# A nanobody against CutA, one mutation at a time

The target is the divalent-cation tolerance protein CutA from Actinomycetes.

Target sequence: MPGQRRAASTEPQYLQVQTTTDSRAEAMDLAHAAVAARLAACAQVAGPIASTYWWEDGIERAEEWLIMLKLPADRYNDLAEFLTERHSYDEPEIIATPIVAGAPSYLSWMEDETRPE

Starting nanobody sequence: QVQLQESGGGLVQAGGSLRLSCAASGISVSSYSAAWYRQTPGKQRERIAIILRSGTTFYVDSVKGRFTISRDDAKNTMYLQMNSLIPEDTAVYYCNLRRKVSASTNEFWGRGTQVTVSS

Folding the sequences together gives this model.
């Protein structure tokens, strides 16, 4: 893979997906479940974070935990469905950002650990 | 005032069917996730079916294939079709409308309707 240059446009190979929840225990459980299902190679929980957002007629603040998942792009749809089903929120944040570069051995490990069973 | 009213409960023999309805007033069913819960004496309420605003549905394993949740936005009503009923389905059934986004929640409950399945 000598061509480390940006791929043509819109097809990332690897993603970091993130979601948030207002329960540390739920964040830990979602992270574990996603990895156990081979939908992510790694799931990192960070928090607490301060979230600020519009709710009805006002701006609210809340404490949440952030879950960051690493996976090949082709596992995204299965992961998103998995998270939607298990998440305590009705409209959870589930968004992806492209991993534009990574250490080759790490990216290879990411592929190895997310093979469907 | 927001009100959820269940109907359609009652006594039914094992193997039978019931359709529960939950009519909403004071709010729009289409603005919420809609769910059915059930509770037996001495146990916590359990969510058995949910339909998200997107239309995506989820069920607990004990009712998959037998129960179907749906909603009719024009009638502002949600439903639970219950087929192949067994005595273990005997419970008070509650409808629930909830919207939880980030850490914020609006949630409303019905008063419950009894379903009794005789063997």
């Amino acid at each position: 893979m000598p061509g480390q240059r940006r791929a043509a446009s819109t097809e990332p190979q690897y993603l970091q997906v993130q979601t948030t929840t207002d329960s540390r225990a739920e964040a830990m459980d979602l992270a574990h479940a996603a990895v156990a299902a081979r939908l992510a190679a790694c799931a990192q929980v960070a928090g607490p974070i301060a979230s600020t957002y519009w709710w009805e007629d006002g701006i609210e603040r809340a404490e949440e935990w952030l879950i960051m998942l690493k996976l090949p792009a082709d596992r995204y749809n299965d992961l998103a469905e998995f998270l939607t089903e298990r998440h305590s929120y009705d409209e959870p944040e589930i968004i992806a950002t492209p991993i534009v570069a990574g250490a080759p051995s790490y990216l290879s490990w990411m592929e190895d650990e997310t093979r469907p069973e | 005032q927001v009100q959820l009213q269940e109907s359609g409960g009652g006594l039914v023999q094992a193997g039978g069917s019931l359709r529960l309805s939950c009519a909403a007033s004071g709010i729009s069913v289409s603005s919420y996730s809609a769910a059915w819960y059930r509770q037996t004496p001495g146990k916590q309420r359990e969510r058995i079916a949910i339909i998200l605003r997107s239309g995506t549905t989820f069920y607990v394993d004990s009712v998959k294939g037998r129960f179907t949740i749906s909603r009719d936005d024009a009638k502002n009503t949600m439903y639970l079709q219950m087929n192949s009923l067994i005595p273990e389905d005997t419970a008070v059934y509650y409808c629930n409308l909830r919207r939880k986004v980030s850490a914020s929640t609006n949630e409303f409950w019905g008063r419950g309707t009894q379903v009794t399945v005789s063997s």

The site is rich in acidic residues. It spans a target loop carrying Ser88, Tyr89, Asp90 and Glu91, a strand surface with Tyr53, Trp55 and Glu60, and a helix with Thr84 and Glu85. The binder meets it mostly through CDR3, with help from CDR1 and CDR2. Numbering runs sequentially along each chain and follows no antibody scheme.

All structures and binding changes here come from computer prediction, and none is measured. Each variant is compared with the current lead, which at first is the starting nanobody.

## The CDR2 edge and the CDR3 loop

The binder's Phe58, in CDR2, rests against Thr84 and Glu85 of the target helix. After mutating phenylalanine 58 to proline, does predicted binding go down?

Result: Yes, it is predicted to fall. Proline makes no lasting contact with the target, probably because its small ring cannot reach the helix.

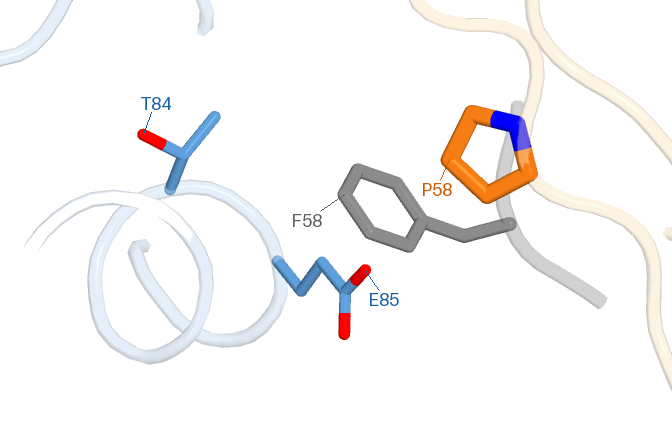
Phenylalanine 58 to proline beside target Thr84 and Glu85, with the old side chain gray, the new one orange and target residues blue. These views use one predicted model apiece and draw its polar contacts as dashes; the description keeps to bonds found in a majority of the models.

In CDR3, Ser104 hydrogen-bonds to target Tyr53 and Glu60 and lies against Trp55. Is it correct to say that the serine 104 to proline variant outperforms the current lead in predicted binding?

Result: No, it is predicted to underperform badly, and the model finds no reliable placement for the binder. Proline restricts the backbone and has no amide hydrogen, which may disrupt the loop's shape.

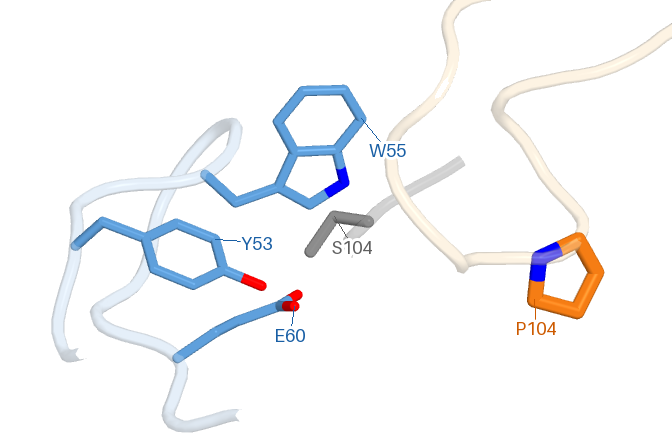
Serine 104 to proline, overlaid on the earlier pose, with target Tyr53, Trp55 and Glu60.

Val101 of CDR3 sits against target Trp55 and Glu91. After valine 101 to tryptophan, is the binder expected to attach better than before?

Result: No, it is expected to attach far less well, and its position on the target becomes uncertain. The indole ring is probably too large for the space valine fills.

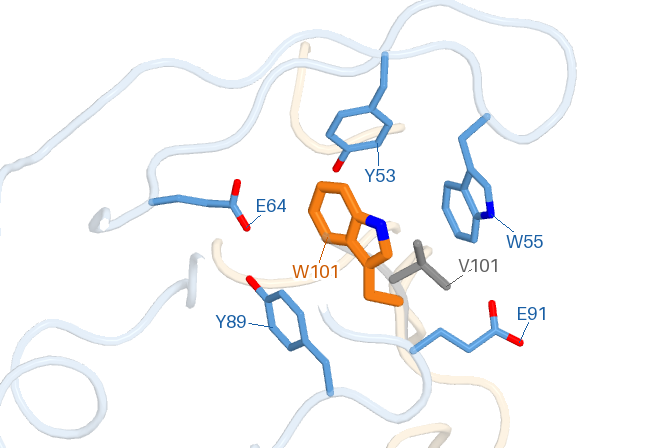
Valine 101 to tryptophan, with target Tyr53, Trp55, Glu64, Tyr89 and Glu91.

Ser102 of CDR3 touches target Tyr53, and its backbone hydrogen-bonds to Tyr89. Suppose serine 102 to arginine were introduced. What would happen to predicted binding?

Result: It would likely improve. Arginine keeps both contacts, forms salt bridges with target Glu64 and Glu93, and hydrogen-bonds to Thr20. Its length and positive charge seem to reach acids that serine cannot, outweighing some packing lost by the binder's Arg53 and Arg99. This variant becomes the current lead.

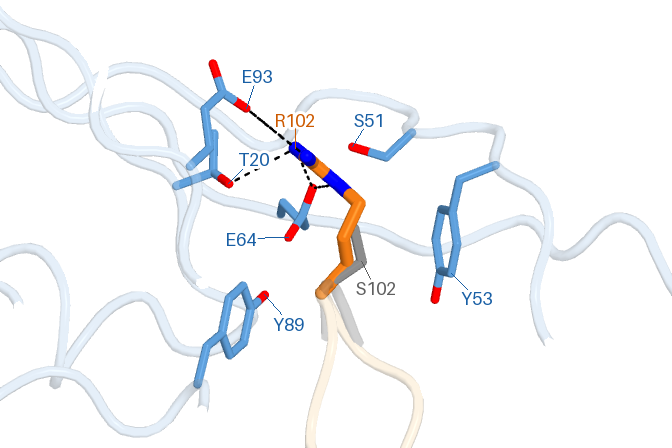
Serine 102 to arginine, with target Thr20, Tyr53, Glu64, Tyr89 and Glu93.

## The strand surface, the acidic loop and the helix

In the new lead, Ser104 still hydrogen-bonds to target Tyr53 and Glu60 and touches Trp55. With serine 104 to asparagine, is modelled binding tightened or loosened?

Result: Seemingly neither, so the lead stands. Asparagine keeps a hydrogen bond to Tyr53 and lies against all three residues. The lost bond to Glu60 appears dispensable.

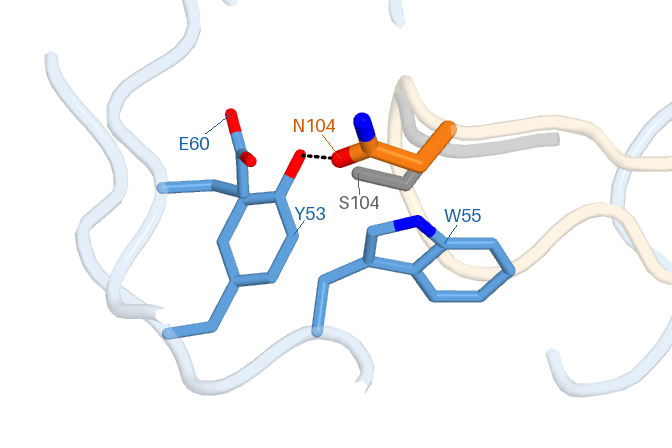
Serine 104 to asparagine, with target Tyr53, Trp55 and Glu60.

The binder's Val101 lies against target Trp55 and Glu91. Does valine 101 to phenylalanine affect predicted binding?

Result: It seems to: predicted binding weakens. The ring adds a contact with target Tyr53, but the binder's Lys100 and Arg102 lose backbone hydrogen bonds to target Glu91 and Tyr89, respectively. As with tryptophan, extra bulk probably pushes the loop out of place.

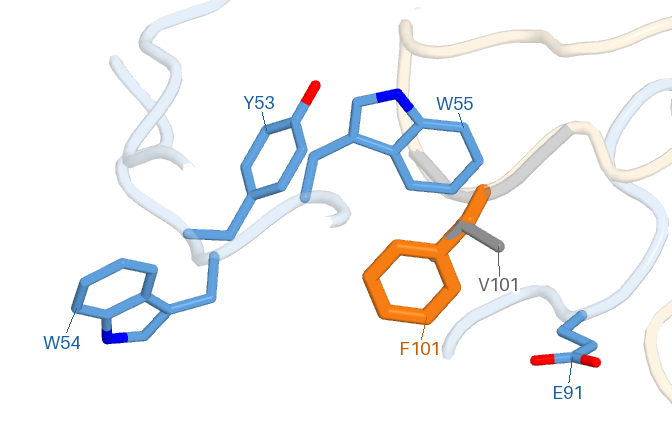
Valine 101 to phenylalanine, with target Tyr53, Trp54, Trp55 and Glu91.

Lys100 of CDR3 forms a salt bridge with target Asp22 and leans on Tyr89, while its backbone bonds to Asp90 and Glu91. Does predicted binding drop after lysine 100 to phenylalanine?

Result: Yes, the predicted drop is steep, and no dependable binding arrangement emerges. A rigid, neutral ring cannot pair with Asp22 and may also unsettle the backbone bonds.

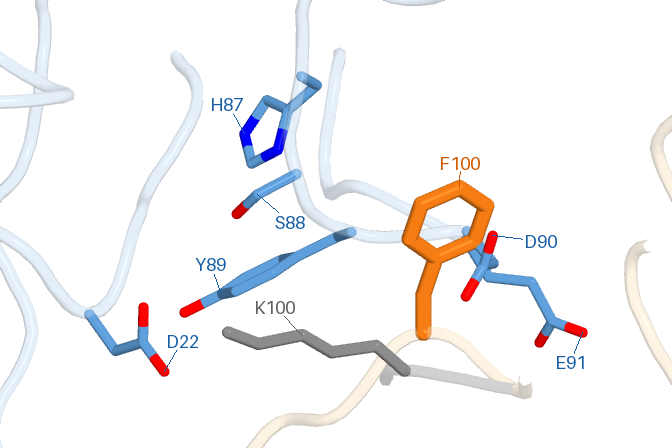
Lysine 100 to phenylalanine, overlaid on the earlier pose, with target Asp22 and the stretch from His87 to Glu91.

Back in CDR2, Phe58 covers target Thr84 and Glu85. Is the phenylalanine 58 to leucine variant predicted to outperform the current lead?

Result: No, it is predicted to underperform. Leucine touches Glu85 alone, and the binder's Lys100 loses its backbone bond to target Glu91. A flat ring seems to span this helix better than a shorter, branched chain.

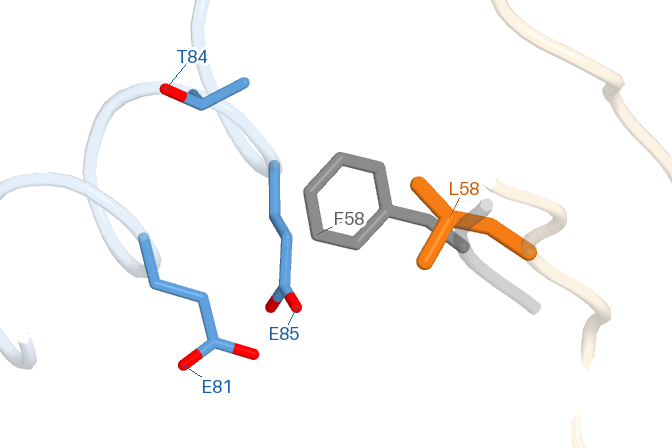
Phenylalanine 58 to leucine, with target Glu81, Thr84 and Glu85.

The binder's Ser104 makes hydrogen bonds to target Tyr53 and Glu60, next to Trp55. After serine 104 to lysine, does the binder attach better in the model?

Result: No, it is predicted to attach about as before, and serine stays. Lysine lies against all three residues but forms neither hydrogen bonds nor a salt bridge with Glu60. The position appears tolerant of different polar side chains, and a positive charge near an acid is no guarantee of a gain.

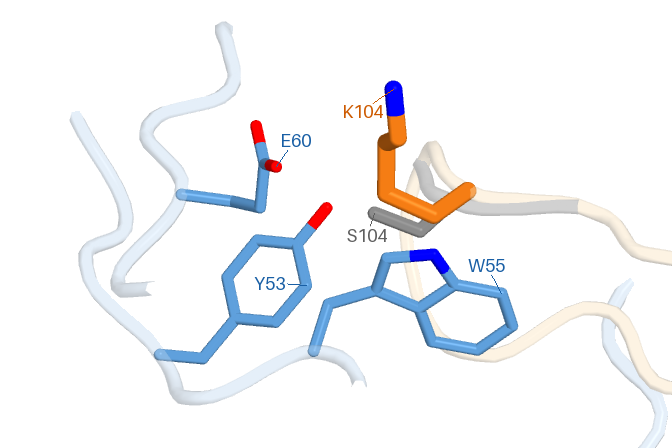
Serine 104 to lysine, with target Tyr53, Trp55 and Glu60.

Ala103 of CDR3 touches target Asp22, and its backbone hydrogen-bonds to Tyr53. If alanine 103 to tyrosine were introduced, what would happen to predicted binding?

Result: It would probably weaken a great deal. Tyrosine reaches target Ala62 and Glu63, bonding to the latter's backbone, but the bond to Tyr53 disappears. The binder's Lys100 and Val101 lose contacts with target Glu91, and Arg102 loses its bond to target Thr20. The large ring seems to win its contacts by displacing the loop.

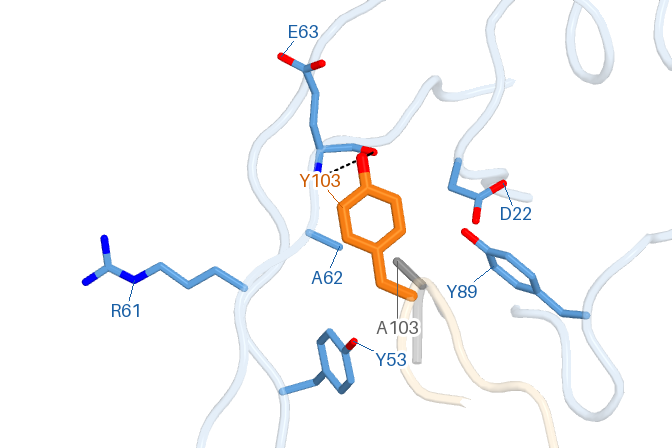
Alanine 103 to tyrosine, with target Asp22, Tyr53, Ala62, Glu63 and Tyr89.

## CDR1 and CDR2

Leu52 of CDR2 only grazes target Thr84. Does leucine 52 to valine tighten or loosen modelled binding?

Result: Modelled binding loosens, by the look of it. Valine has no persistent target contact. The binder's Ser33 also stops packing against target Asp90, and Phe58 against target Thr84, which suggests that leucine props up its neighbours.

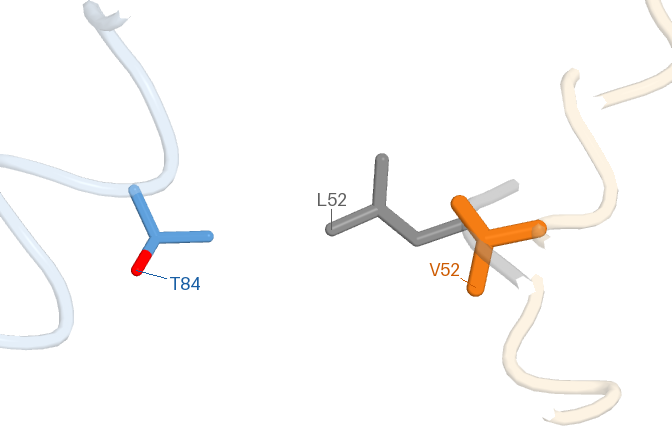
Leucine 52 to valine, with target Thr84.

Ser33 of CDR1 touches target Asp90 and hydrogen-bonds to it. Does serine 33 to alanine affect predicted binding?

Result: It seems to: predicted binding improves. Alanine keeps the packing and gives up the hydrogen bond, so the contacts alone do not explain the gain. Perhaps the hydroxyl adds little when the binder's Arg98 and Lys100 already engage Asp90. This variant, which also carries Arg102, becomes the current lead.

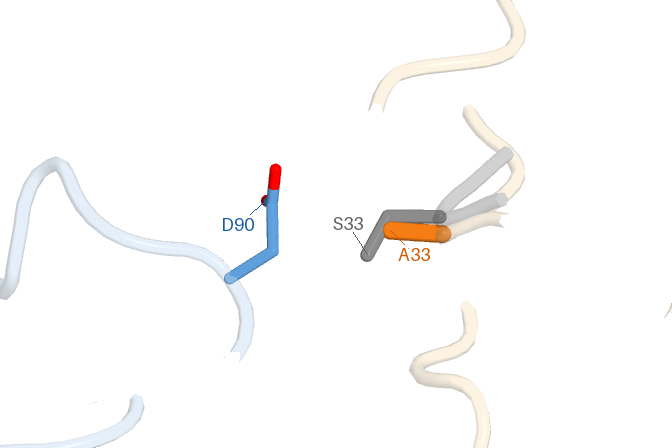
Serine 33 to alanine, with target Asp90.

The binder's Arg53, in CDR2, forms a salt bridge with target Glu91. After arginine 53 to proline, does predicted binding go down?

Result: Yes, predicted binding falls sharply. Proline only brushes Glu91. The binder's Arg99 loses its own salt bridge to that residue, and Arg102 loses its bond to target Thr20. Both the missing charge and a stiffer backbone could be responsible.

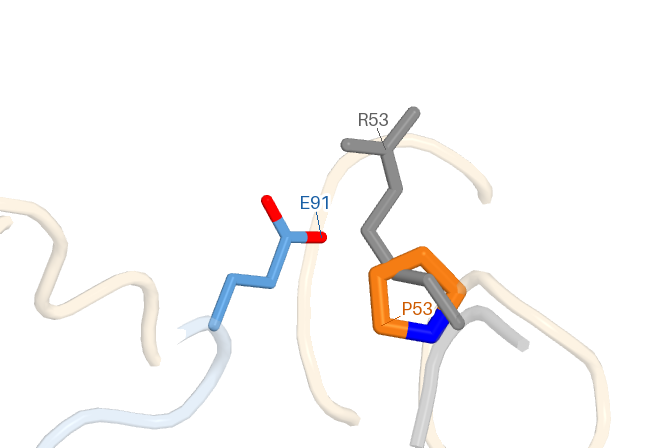
Arginine 53 to proline, with target Glu91.

The ring of the binder's Phe58 lies on target Thr84 and Glu85. Would it be correct to expect phenylalanine 58 to tyrosine to outperform the current lead?

Result: No, it is predicted to underperform. Tyrosine touches the same two residues, so the contacts leave the loss unexplained. Its hydroxyl may be partly shielded from water without finding a partner.

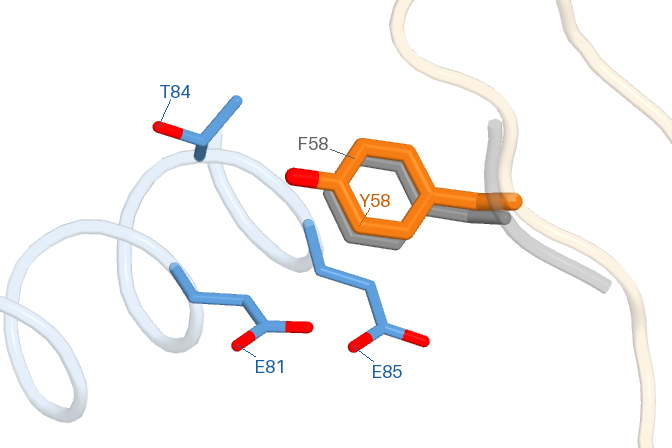
Phenylalanine 58 to tyrosine, with target Glu81, Thr84 and Glu85.

## Around the target's Asp90 and Tyr53

Arg98 of CDR3 forms a salt bridge with target Asp90 and hydrogen-bonds to the backbone of Ser88. After arginine 98 to aspartate, is the binder predicted to attach better?

Result: No, it is predicted to attach much less well. Both interactions vanish, and a negative charge now sits close to Asp90. Repulsion is the likely reason, and may also be why the binder's Lys100 and Val101 lose contacts with target Glu91.

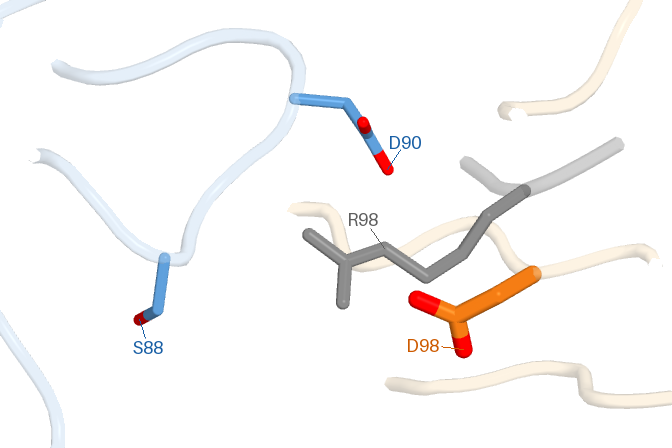
Arginine 98 to aspartate, with target Ser88 and Asp90.

The binder's Arg102 pairs with target Glu64 and Glu93, bonds to Thr20 and lies against Tyr53. Suppose arginine 102 to glycine were introduced. How would predicted binding respond?

Result: It would probably weaken greatly. Only the backbone bond to target Tyr89 survives. The side chain's contacts appear central, and glycine may also make the loop too flexible.

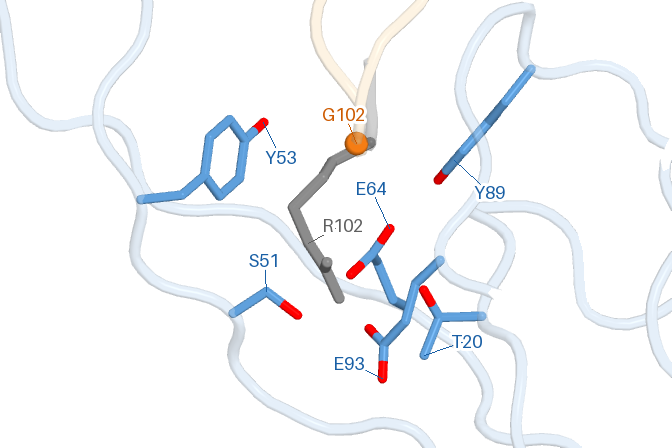
Arginine 102 to glycine, with target Thr20, Tyr53, Glu64, Tyr89 and Glu93.

The binder's Ala103 meets target Asp22 and bonds through its backbone to Tyr53. With alanine 103 to valine, is modelled binding tightened or loosened?

Result: Seemingly neither, so alanine stays. Valine keeps both contacts and adds target Ala62 and Glu64, while the binder's Arg102 loses its backbone bond to target Tyr89. There seems to be room for a modest side chain, though not for tyrosine.

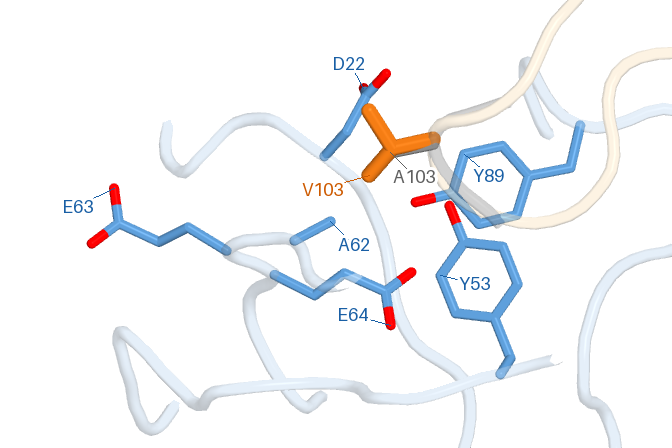
Alanine 103 to valine, with target Asp22, Tyr53, Ala62, Glu64 and Tyr89.

In the current lead, Leu52 lightly touches target Thr84 and Asp90. Does leucine 52 to asparagine affect predicted binding?

Result: It seems to: predicted binding weakens. Asparagine keeps no regular target contact, and the binder's Ala33 and Phe58 come away from target Asp90 and Thr84, respectively. Valine has a similar effect, which again points to a supporting role for leucine.

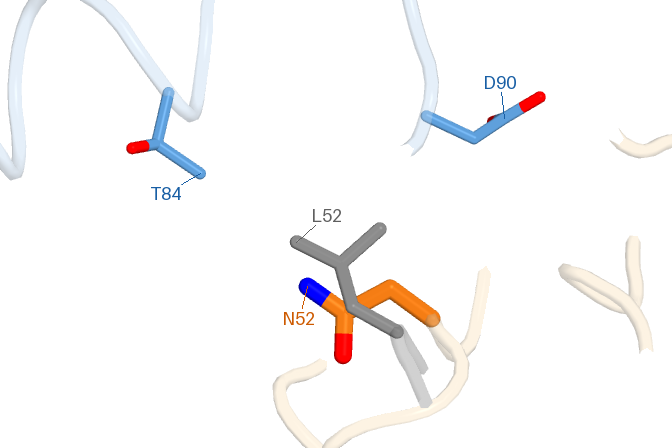
Leucine 52 to asparagine, with target Thr84 and Asp90.

The binder's Arg102 reaches past target Tyr53 to Thr20, Glu64 and Glu93. Does predicted binding go down after arginine 102 to isoleucine?

Result: Yes, it is predicted to fall, though less than with glycine. Isoleucine packs against target Tyr53, Glu64 and Tyr89, but the salt bridges and the Thr20 bond are gone, and the binder's Ala103 loses its backbone bond to target Tyr53. Nonpolar packing seems to replace only part of what arginine offers.

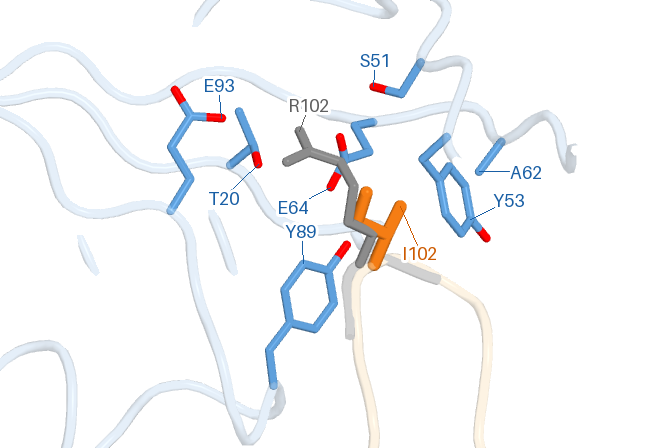
Arginine 102 to isoleucine, with target Thr20, Tyr53, Glu64, Tyr89 and Glu93.

## The interface as a whole

The best design carries two mutations, serine 102 to arginine and serine 33 to alanine. It is predicted to bind far better than the starting nanobody, with a confidently modelled interface.

Final sequence: QVQLQESGGGLVQAGGSLRLSCAASGISVSSYAAAWYRQTPGKQRERIAIILRSGTTFYVDSVKGRFTISRDDAKNTMYLQMNSLIPEDTAVYYCNLRRKVRASTNEFWGRGTQVTVSS

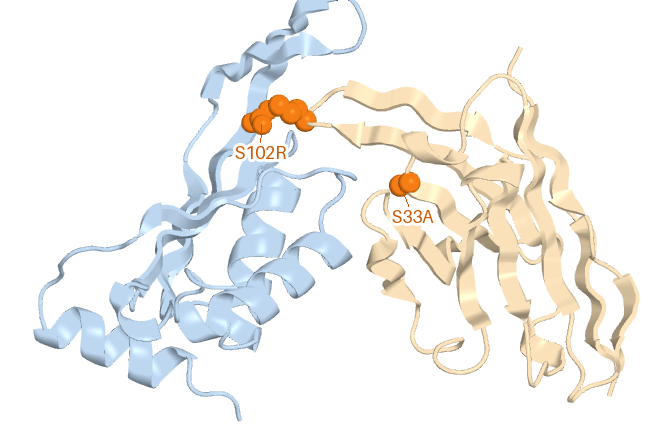
The whole final complex, with the target pale blue, the binder pale orange and the side chains that differ from the start as orange spheres.

The predictions favor long, positively charged binder side chains that reach specific target acids: Arg98 to Asp90, Lys100 to Asp22, Arg102 to Glu64 and Glu93, and Arg53 to Glu91. The binder's Arg99 also pairs with Glu91, though no variant tests it.

Between these anchors, they favor compact binder residues: valine at 101, alanine or valine at 103, and alanine at 33. Position 104 accepts serine, asparagine or lysine about equally. Phenylalanine at 58 suits the target helix best of the residues tried, apparently supported by leucine at 52.

The predictions disfavor aromatic rings at binder positions 100, 101 and 103, proline at 53, 58 and 104, loss of arginine at 102, and a negative charge facing the target's Asp90.